# Changes to a minibinder against inosine-5'-monophosphate dehydrogenase

The target was inosine-5'-monophosphate dehydrogenase from Methanosarcinales.

Target sequence: MELIAENMQVKDVMTRGVVTVPMESNAVEIAKAMADNSVSAIVAIEDNGETFGVISDVDILRKMKDKNWEIASVEDIMSDSVETINPSATVHDAAELMAAKKVHRLIVMSEETVGASYRPIGILSARDIIKQLFQK

Starting binder: GKSDNIELIARFEGGIYRYDIYIDGDNEIDKKFISELKKEFPQAKVIDISGTKSPFAVLVELEVDSSEDAQKTMKIIRKYYPIPR

Predicted starting complex, target first:
């Protein structure tokens, strides 16, 4: 990580913006949202506004071989754990977390402190970090 | 410019896409974005949210109900802002 400044933060590198679906969504609806917005990941949101998880295009592809994949739920599709990080965390910390948890994406959660709920504000991918190695 | 100072939250539910686009609104890139988006989608709402707890001054709201319009919306957004795939 020497090609990346030690104090570089997640918010400097992350994909700003999320495409979300309610937790009740099925695989076809999630795939449609991916295609229509040209994104490789979708964030599932609970009724209370909390982030439930992230679903990738590969997660959908894995499910497509199953019977009744079209109606598969968010829980059936996504990985077992959601991994999150603060926008003020360092990119070095993010890379360590990805490696330790064996995930390719972290959901970046809002740091709002007064009267605010946490909400997803972006996604940091391993690709985002890799691209940074060659940014001018 | 401040072309990468944006938060996008898009929600797909019940066949409808809702785009909440948070921007500063005071630079040339933001102004061109708003102009182009409203030209394509006159129903888009531009809301002053300065004075709230948001770090952004402007919220642009757009609701569309077709894949074609969702794709056009994202194409316009990506013309002005680096929203990765």
């Amino acid at each position: 990580m020497e090609l990346i400044a030690e104090n570089m933060q997640v918010k400097d590198v992350m994909t700003r913006g999320v495409v979300t679906v309610p937790m009740e969504s099925n695989a076809v609806e999630i795939a449609k949202a991916m295609a229509d917005n040209s994104v490789s990941a979708i964030v599932a949101i609970e009724d209370n506004g909390e982030t439930f998880g992230v679903i990738s295009d590969v997660d959908i592809l894995r499910k497509m071989k199953d019977k009744n994949w079209e109606i598969a739920s968010v829980e059936d599709i996504m990985s077992d754990s959601v991994e999150t990080i603060n926008p003020s965390a360092t990119v070095h910390d993010a890379a360590e977390l990805m490696a330790a948890k064996k995930v390719h994406r972290l959901i970046v959660m809002s740091e709002e402190t007064v009267g605010a709920s946490y909400r997803p504000i972006g996604i940091l991918s391993a690709r985002d970090i890799i691209k940074q190695l060659f940014q001018k | 410019g401040k072309s990468d100072n944006i938060e996008l939250i898009a929600r797909f539910e019940g066949g409808i896409y809702r785009y909440d686009i948070y921007i500063d609104g005071d630079n040339e890139i933001d102004k061109k974005f708003i102009s182009e988006l409203k030209k394509e989608f006159p129903q888009a709402k531009v809301i002053d949210i300065s004075g709230t707890k948001s770090p952004f001054a402007v919220l642009v709201e757009l609701e569309v109900d077709s894949s074609e319009d969702a794709q056009k919306t994202m194409k316009i957004i990506r013309k002005y802002y680096p929203i990765p795939r």

All structures and effects described here were computed, the effects being judged at the predicted interface, and none was measured.

## Trial 1: Tyr17Ile

Tyr17, on the binder's second strand, lay against Ala33 and Asp36 of a target helix and hydrogen-bonded to Asp36 and the Lys32 backbone. With isoleucine there, predicted binding was greatly reduced, and the starting design remained the incumbent. Ile17 only grazed target Asp36 and Asn37. A short, branched side chain probably could not cover the helix as the ring had.

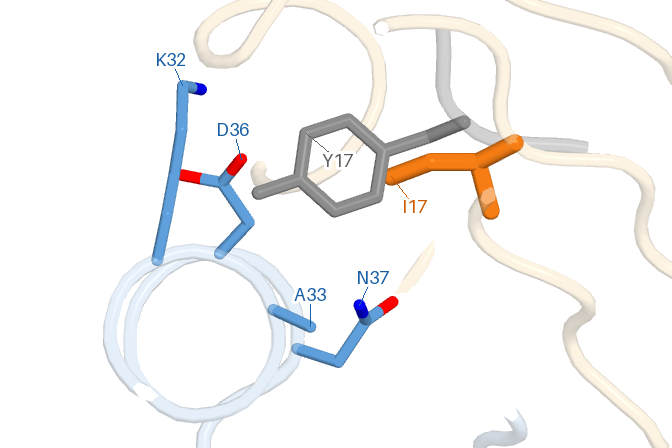
Tyr17Ile beside target Lys32, Ala33, Asp36 and Asn37, with the old side chain gray, the new one orange and target residues blue. The close-ups each come from a single predicted structure, whose polar contacts are dashed; the discussion ignores those that don't recur across predictions.

## Trial 2: Leu8Met + Phe12Ser + Glu13Gln + Lys53Glu

On the binder's first strand, Leu8 and Phe12 made backbone hydrogen bonds with target Val18 and Thr20, and Glu13 touched target Pro22. The Phe12 ring met target Glu29, Lys32 and Ala33, while loop residue Lys53 brushed target Glu112. Predicted binding was unchanged, and the incumbent stayed. Ser12 lacked the ring's contacts, but both backbone pairings survived, suggesting that the main chain mattered most here.

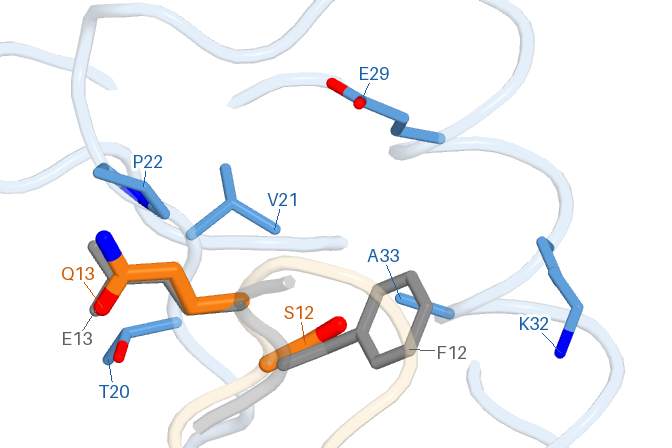
Phe12Ser and Glu13Gln with target Thr20, Val21, Pro22, Glu29, Lys32 and Ala33.

## Trial 3: Ser67Ile

Ser67, in the binder's second helix, hydrogen-bonded to target Lys32 and Asp36. The predicted effect was strongly negative, and the change was dropped. The variant could not be placed reliably, so its contacts were unknown. Isoleucine plausibly put nonpolar bulk beside charged groups that a small hydroxyl had satisfied.

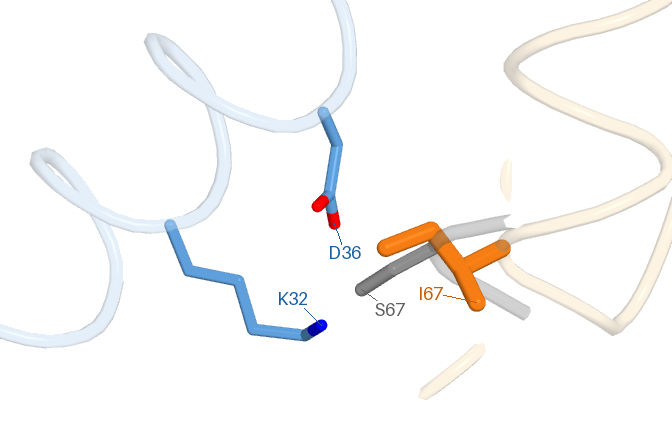
Ser67Ile with target Lys32 and Asp36.

## Trial 4: Arg11Tyr + Glu13Asp + Tyr17Phe + Ile83Val

Binder Arg11 and Glu13 rested on target Pro22, Tyr17 bonded to the target helix, and Ile83, in the C-terminal loop, skimmed target Arg16. The set left predicted binding unchanged and was not kept. Tyr11 reached target Ile45, and Phe17 still lay against target Asp36 without hydrogen bonds. Compared with trial 1, this suggested that the ring mattered more than its hydroxyl, although the other changes could have compensated.

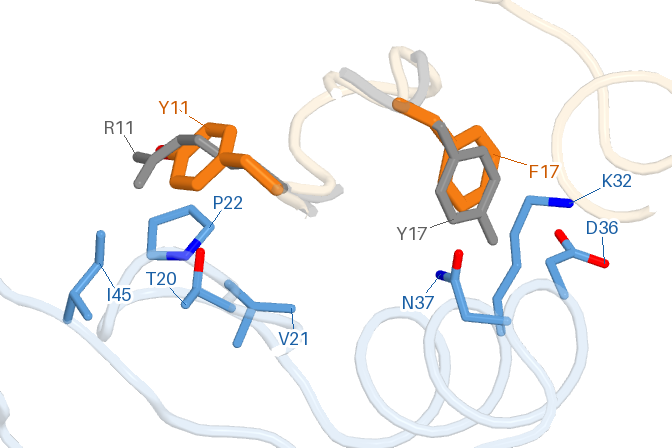
Tyr17Phe and Arg11Tyr with target Thr20, Val21, Pro22, Lys32, Asp36, Asn37 and Ile45.

## Trial 5: Ala10Val

Ala10, midway along the binder's first strand, paired through its backbone with target Val18 and Thr20 and touched Val19. Valine improved predicted binding, and this variant became the incumbent. Val10 had the same partners, so the contacts did not explain the gain. Valine's preference for strands, or a closer fit against target Val19, may have contributed.

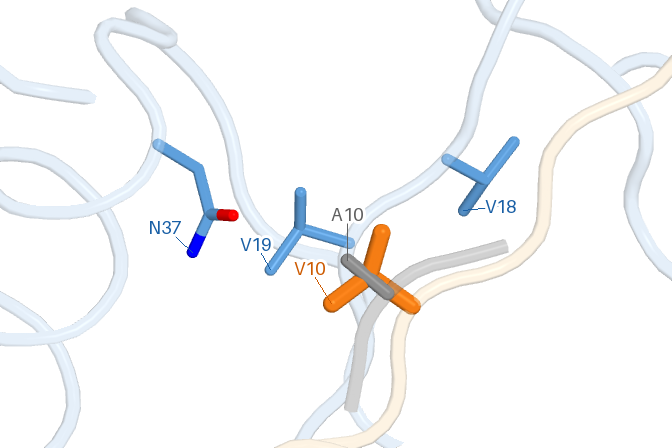
Ala10Val with target Val18, Val19 and Asn37.

## Trial 6: Asp4Glu + Arg11His + Pro84Met

In the binder, Asp4 of the N-terminal loop had no lasting contact, Arg11 now only grazed target Thr20, and Pro84 of the C-terminal loop touched target Thr15. The predicted effect was positive, and all three changes were carried forward.

His11 hydrogen-bonded to target Thr20 and met Val21 and Ile45. Met84 paired with the backbone of target Arg16 and lay across Gly17, Val18, Val19 and Val39, while Glu4 merely approached Arg16. Replacing proline supplied a backbone NH and a flexible side chain suited to this nonpolar patch. Both His11 and Met84 were plausible contributors, but neither was tested alone.

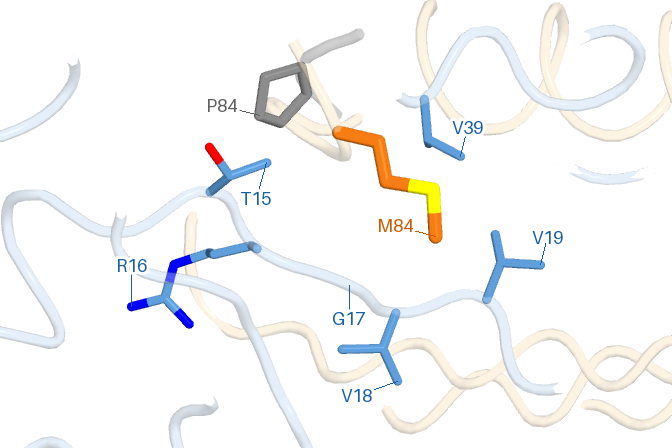
Pro84Met with target Thr15, Arg16, Gly17, Val18, Val19 and Val39.

## Trial 7: Ile6Val + Leu8Asn + Ser67Gly + Arg85Ile

Binder Ile6 and Arg85 lightly touched target Arg16 and Thr15, respectively. Leu8 paired with target Val18, and Ser67 bonded to target Lys32 and Asp36. Predicted binding was sharply reduced, so the incumbent stood. Asn8 kept its pairing and Ile85 gained contacts with target Arg16 and Val39, but Gly67 made no hydrogen bonds to the target. Given trial 3, the missing hydroxyl was a likely cause.

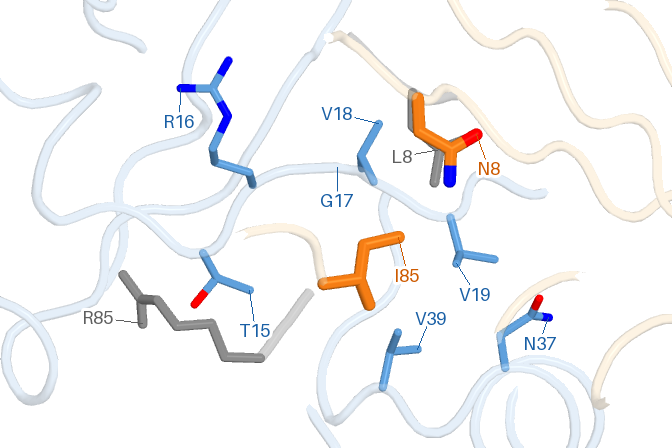
Arg85Ile and Leu8Asn, with the old binder laid onto the new pose, near target Thr15 to Val19, Asn37 and Val39.

## Trial 8: Ile6Leu + Leu8Ile + Met74Leu + Ile83Val

Binder Ile6 and Ile83 lay by target Arg16, Leu8 paired with target Val18, and Met74, in the second helix, rested against target Asn37. Predicted binding held steady, and the changes were set aside. Each new residue kept its predecessor's partner, as might be expected of exchanges among similar nonpolar side chains, although some contacts elsewhere lapsed.

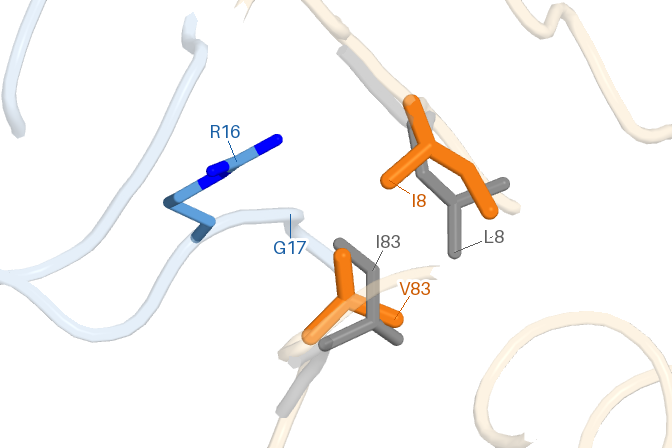
Leu8Ile and Ile83Val with target Arg16 and Gly17.

## Trial 9: Glu7Phe + Phe12Ala + Pro55His + Arg78Asn

Binder Glu7, on the first strand, formed a salt bridge with target Arg119 and touched Ile121, while Phe12 leaned on the target helix. Pro55, in a loop, met target Glu112, and Arg78, in the second helix, bonded to the target Asn37 backbone. The predicted effect was negative, and none of the changes was kept.

Phe7 touched target Arg16, Val114 and Ile121 but could form no salt bridge, and Ala12 kept only its backbone pairing. His55 and Asn78 disengaged, and Met84 lost its pairing with target Arg16. The loss of polar anchors may have outweighed the added packing.

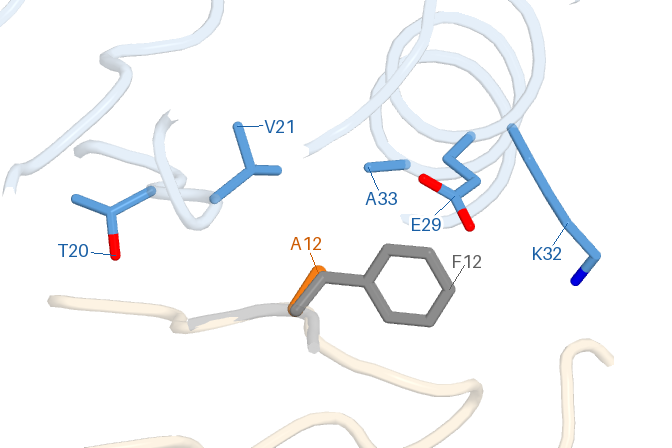
Phe12Ala with target Thr20, Val21, Glu29, Lys32 and Ala33.

## Trial 10: Glu4Asp + Leu8Phe + Tyr17Gln

Binder Glu4 brushed target Arg16, Leu8 paired with target Val18, and Tyr17 covered target Ala33 and Asp36, bonding to the latter. These changes reduced predicted binding and were discarded. Asp4 and Phe8 engaged target Arg16, and Gln17 hydrogen-bonded to target Asp36 and Asn37, but the ring's packing disappeared along with several His11 contacts. Hydrogen bonds apparently did not substitute for an aromatic ring at position 17.

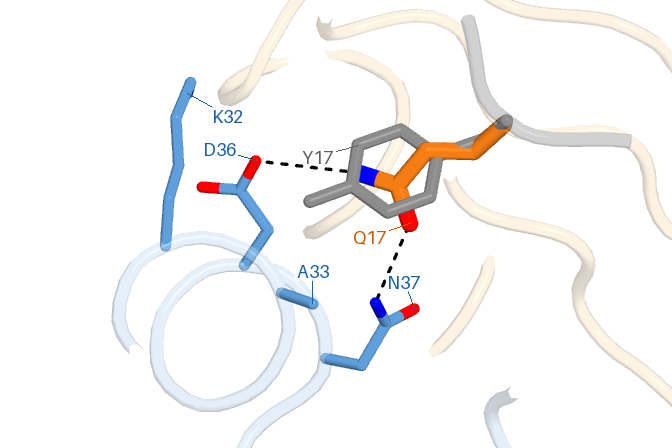
Tyr17Gln with target Lys32, Ala33, Asp36 and Asn37.

## Trial 11: Glu7Asp + Val10Ala + His11Arg + Ile83Val

Binder Glu7 bridged to target Arg119, Val10 and His11 lay along the target strand around Thr20, and Ile83 touched target Arg16. Predicted binding was essentially unchanged, leaving the incumbent in place. Asp7 preserved the salt bridge and Ala10 the strand pairing, but Arg11 hardly reached the target. The contacts did not clearly explain why undoing two adopted changes cost nothing, although new ones, from Ile6 to target Arg16 and Tyr22 to target Arg119, may have compensated.

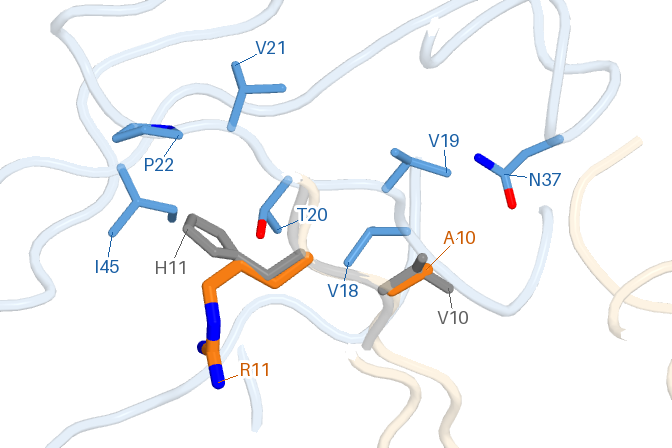
Val10Ala and His11Arg with target Val18 to Pro22, Asn37 and Ile45.

## Trial 12: Glu13His + Ser67Arg + Arg78Glu

Binder Glu13 touched target Pro22, while Ser67 and Arg78 hydrogen-bonded to the target helix. A large negative effect was predicted, and the incumbent was retained. His13 kept its contact, and Arg67 formed a salt bridge with target Asp36 but lost the bond to Lys32. Glu78 left the interface. Arginine was perhaps too long for the serine site, and glutamate cannot donate a hydrogen bond to a backbone carbonyl, so either could have been responsible.

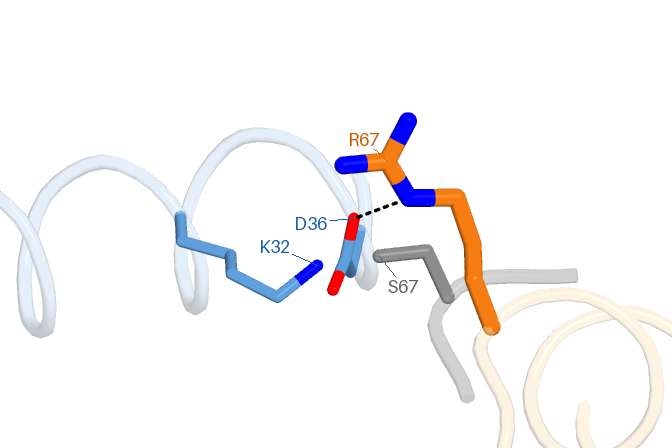
Ser67Arg with target Lys32 and Asp36.

## Trial 13: Glu7Asp + Val10Ile + Tyr22Leu

Binder Glu7 bridged to target Arg119, Val10 rested on target Val19, and Tyr22, on the second strand, skimmed target Val114 and Arg119. The predicted effect was neutral, and the set was not adopted. Asp7 switched its salt bridge to target Arg16, Ile10 reproduced the valine's contacts, and Leu22 made no lasting contact. Position 10 seemed to accommodate either β-branched residue.

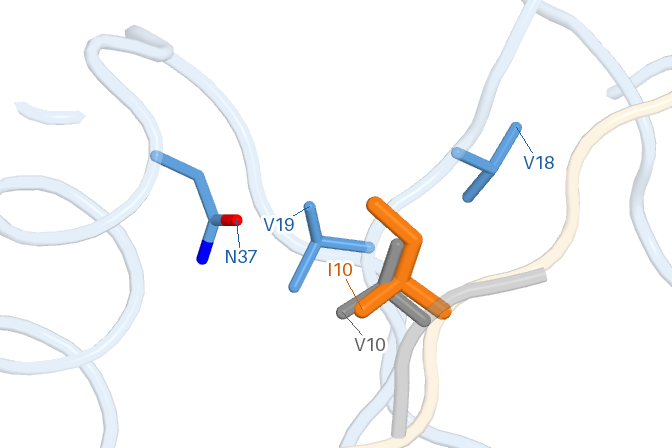
Val10Ile with target Val18, Val19 and Asn37.

## Trial 14: Ser54Tyr

Ser54, in a binder loop, made only glancing contact with target Val114. Tyrosine left predicted binding unchanged and was not retained. The ring settled against target Arg119, which binder Ile9 ceased to touch, so one contact may simply have replaced another.

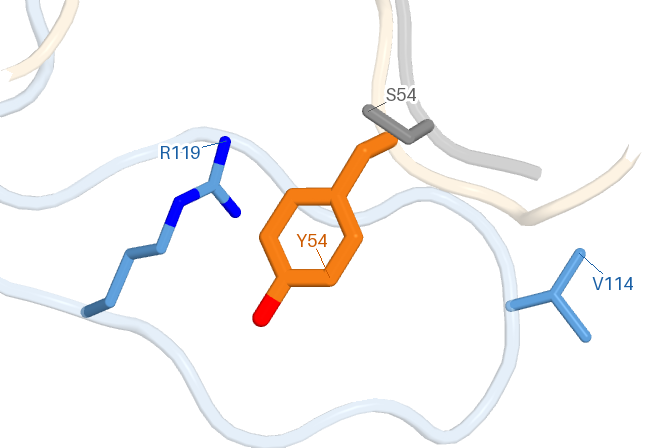
Ser54Tyr with target Val114 and Arg119.

## Trial 15: Glu7Asp + Phe12Ala + Ser54Tyr + Pro82Val

Binder Glu7 bridged to target Arg119, and Phe12 leaned on the target helix. Ser54 and Pro82, both in loops, grazed target Val114 and Arg16, respectively. Predicted binding was improved, and the variant became the incumbent.

Asp7 bridged to target Arg16, which also gained hydrogen bonds from the backbones of binder Glu4 and Ile6. Tyr54 now lay along target Glu112, Thr113 and Val114. Ala12 kept its strand pairing, and Val82 remained peripheral. Since Glu7Asp and Ser54Tyr had appeared in neutral trials, and Phe12Ala in a negative one, the gain may have depended on the combination.

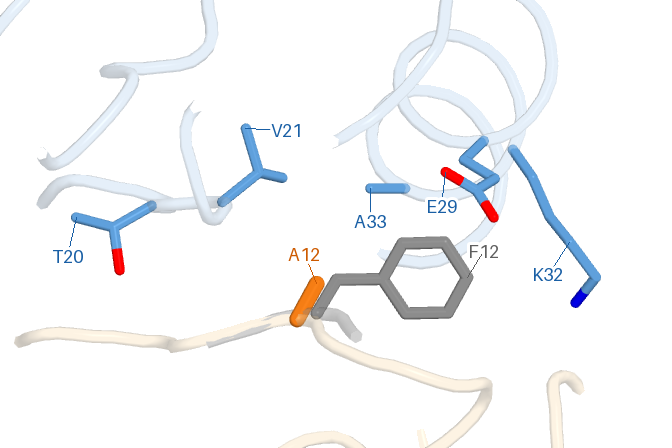
Phe12Ala with target Thr20, Val21, Glu29, Lys32 and Ala33.

## Trial 16: Ile9Tyr + Glu13Asp + Tyr54Arg + Ser67Thr

On the binder's first strand, Ile9 touched target Val18 and Ile121, and Glu13 touched target Pro22. Tyr54 covered the target loop from Glu112 to Val114, and Ser67 bonded to target Lys32 and Asp36. The predicted effect was negative, and the incumbent stayed. Tyr9 spread to target Thr20, Arg119 and Pro120, and Thr67 kept the serine's bonds, but Arg54 only brushed target Glu112. Lost loop packing was one possible cause, and the added bulk at position 67 another.

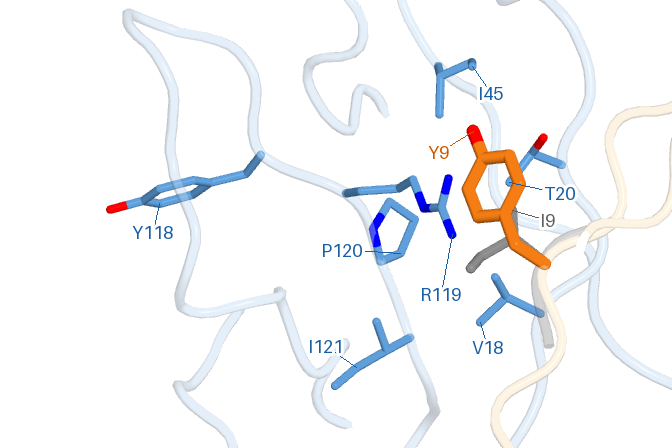
Ile9Tyr with target Val18, Thr20, Ile45 and Tyr118 to Ile121.

## Trial 17: Asp7Ser + Asp20Glu + Phe56Ile

Binder Asp7 bridged to target Arg16, Asp20 on the second strand hydrogen-bonded to target Ser117, and loop residue Phe56 skimmed target Arg16. Predicted binding was reduced, and the changes were dropped. Ser7 lost the salt bridge, Glu20 lost the hydrogen bond, and Ile56 had no stable partner. Position 7 probably needed its charge, and position 20 may have needed the shorter acid.

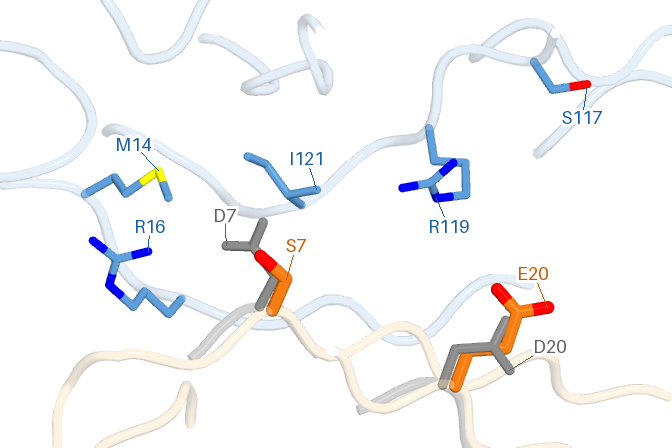
Asp7Ser and Asp20Glu with target Met14, Arg16, Ser117, Arg119 and Ile121.

## Trial 18: Asp7Thr + Glu13Phe + Tyr17Arg + Ser67Asp

Binder Asp7 bridged to target Arg16, Glu13 touched target Pro22, and Tyr17 and Ser67 held the target helix around Asp36. The predicted effect was strongly negative, so the incumbent was kept. The binder shifted, and Thr7 made no salt bridge. Arg17 bridged to target Asp36 but sat close to Lys32, whereas Asp67 bridged to target Lys32 but sat close to Asp36. With opposite charges side by side on the target, each attraction probably brought a repulsion.

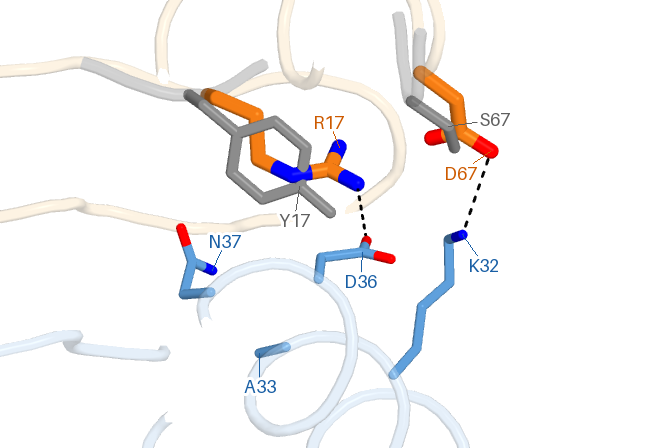
Tyr17Arg and Ser67Asp with target Lys32, Ala33, Asp36 and Asn37.

## Trial 19: Ser3Glu + His11Arg + Tyr54Lys + Ala57Lys

Binder Ser3 and Ala57 had no consistent target contact. His11 bonded to target Thr20 and touched Val21, Pro22 and Tyr118, while Tyr54 covered the target loop. The set reduced predicted binding and was not kept. Glu3, Lys54 and Lys57 stayed clear of the target, and Arg11 only grazed target Thr20. Because His11Arg had been tolerated in trial 11, losing the Tyr54 ring was a plausible cause, although it was not isolated.

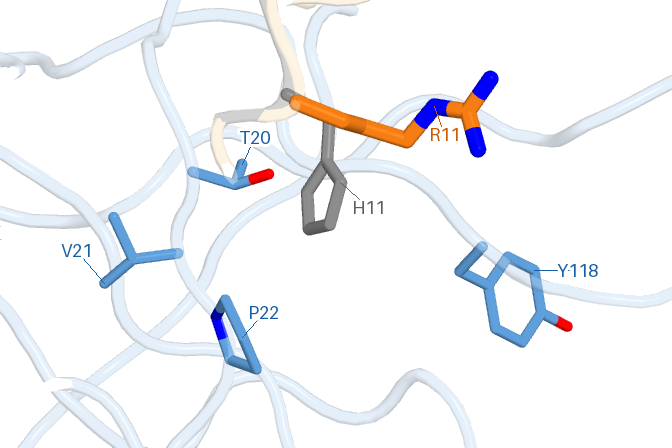
His11Arg with target Thr20, Val21, Pro22 and Tyr118.

## Final design and what the predictions favor

The best design came from trial 15 and carried Asp4Glu + Glu7Asp + Ala10Val + Arg11His + Phe12Ala + Ser54Tyr + Pro82Val + Pro84Met. Its predicted binding was greatly improved over the start, and its interface was modelled with confidence.

Final binder: GKSENIDLIVHAEGGIYRYDIYIDGDNEIDKKFISELKKEFPQAKVIDISGTKYPFAVLVELEVDSSEDAQKTMKIIRKYYVIMR

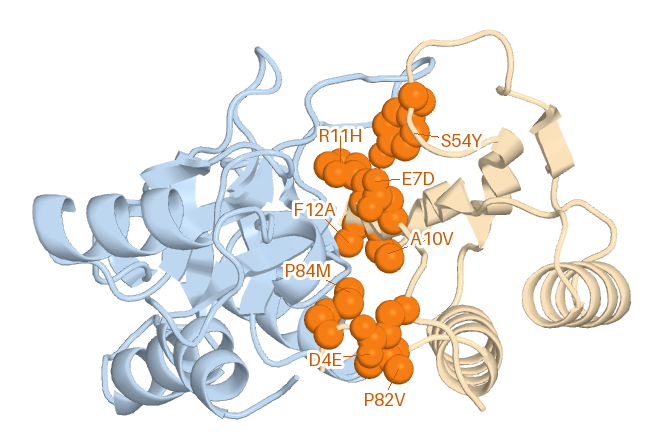
The whole final complex, with the target pale blue, the binder pale orange and side chains that differ from the start as orange spheres.

The predictions favored a binder strand paired with target Val18 to Thr20 through the backbones of positions 8, 10 and 12. A β-branched residue suited position 10, while position 12 needed no large side chain. Around this strand, the favored design had an acid at 7 for target Arg16, histidine at 11 against target Thr20 to Pro22, and methionine at 84 over target Val18 and Val39. Asp20 and Tyr54 held the target loop from Glu112 to Ser117. Support for these flanking residues came from combined changes, and Tyr54 had been neutral alone.

The target helix from Lys32 to Asn37 appeared least tolerant. There the predictions favored an aromatic ring at binder position 17 and serine at 67, with Tyr19 and Arg78 hydrogen-bonding to target Asn37. They argued against isoleucine at 17 or 67 and, less directly, against charged residues facing the target's Lys32 and Asp36 pair, removal of the acid at 7 or the arginine at 78, and long basic side chains at 54.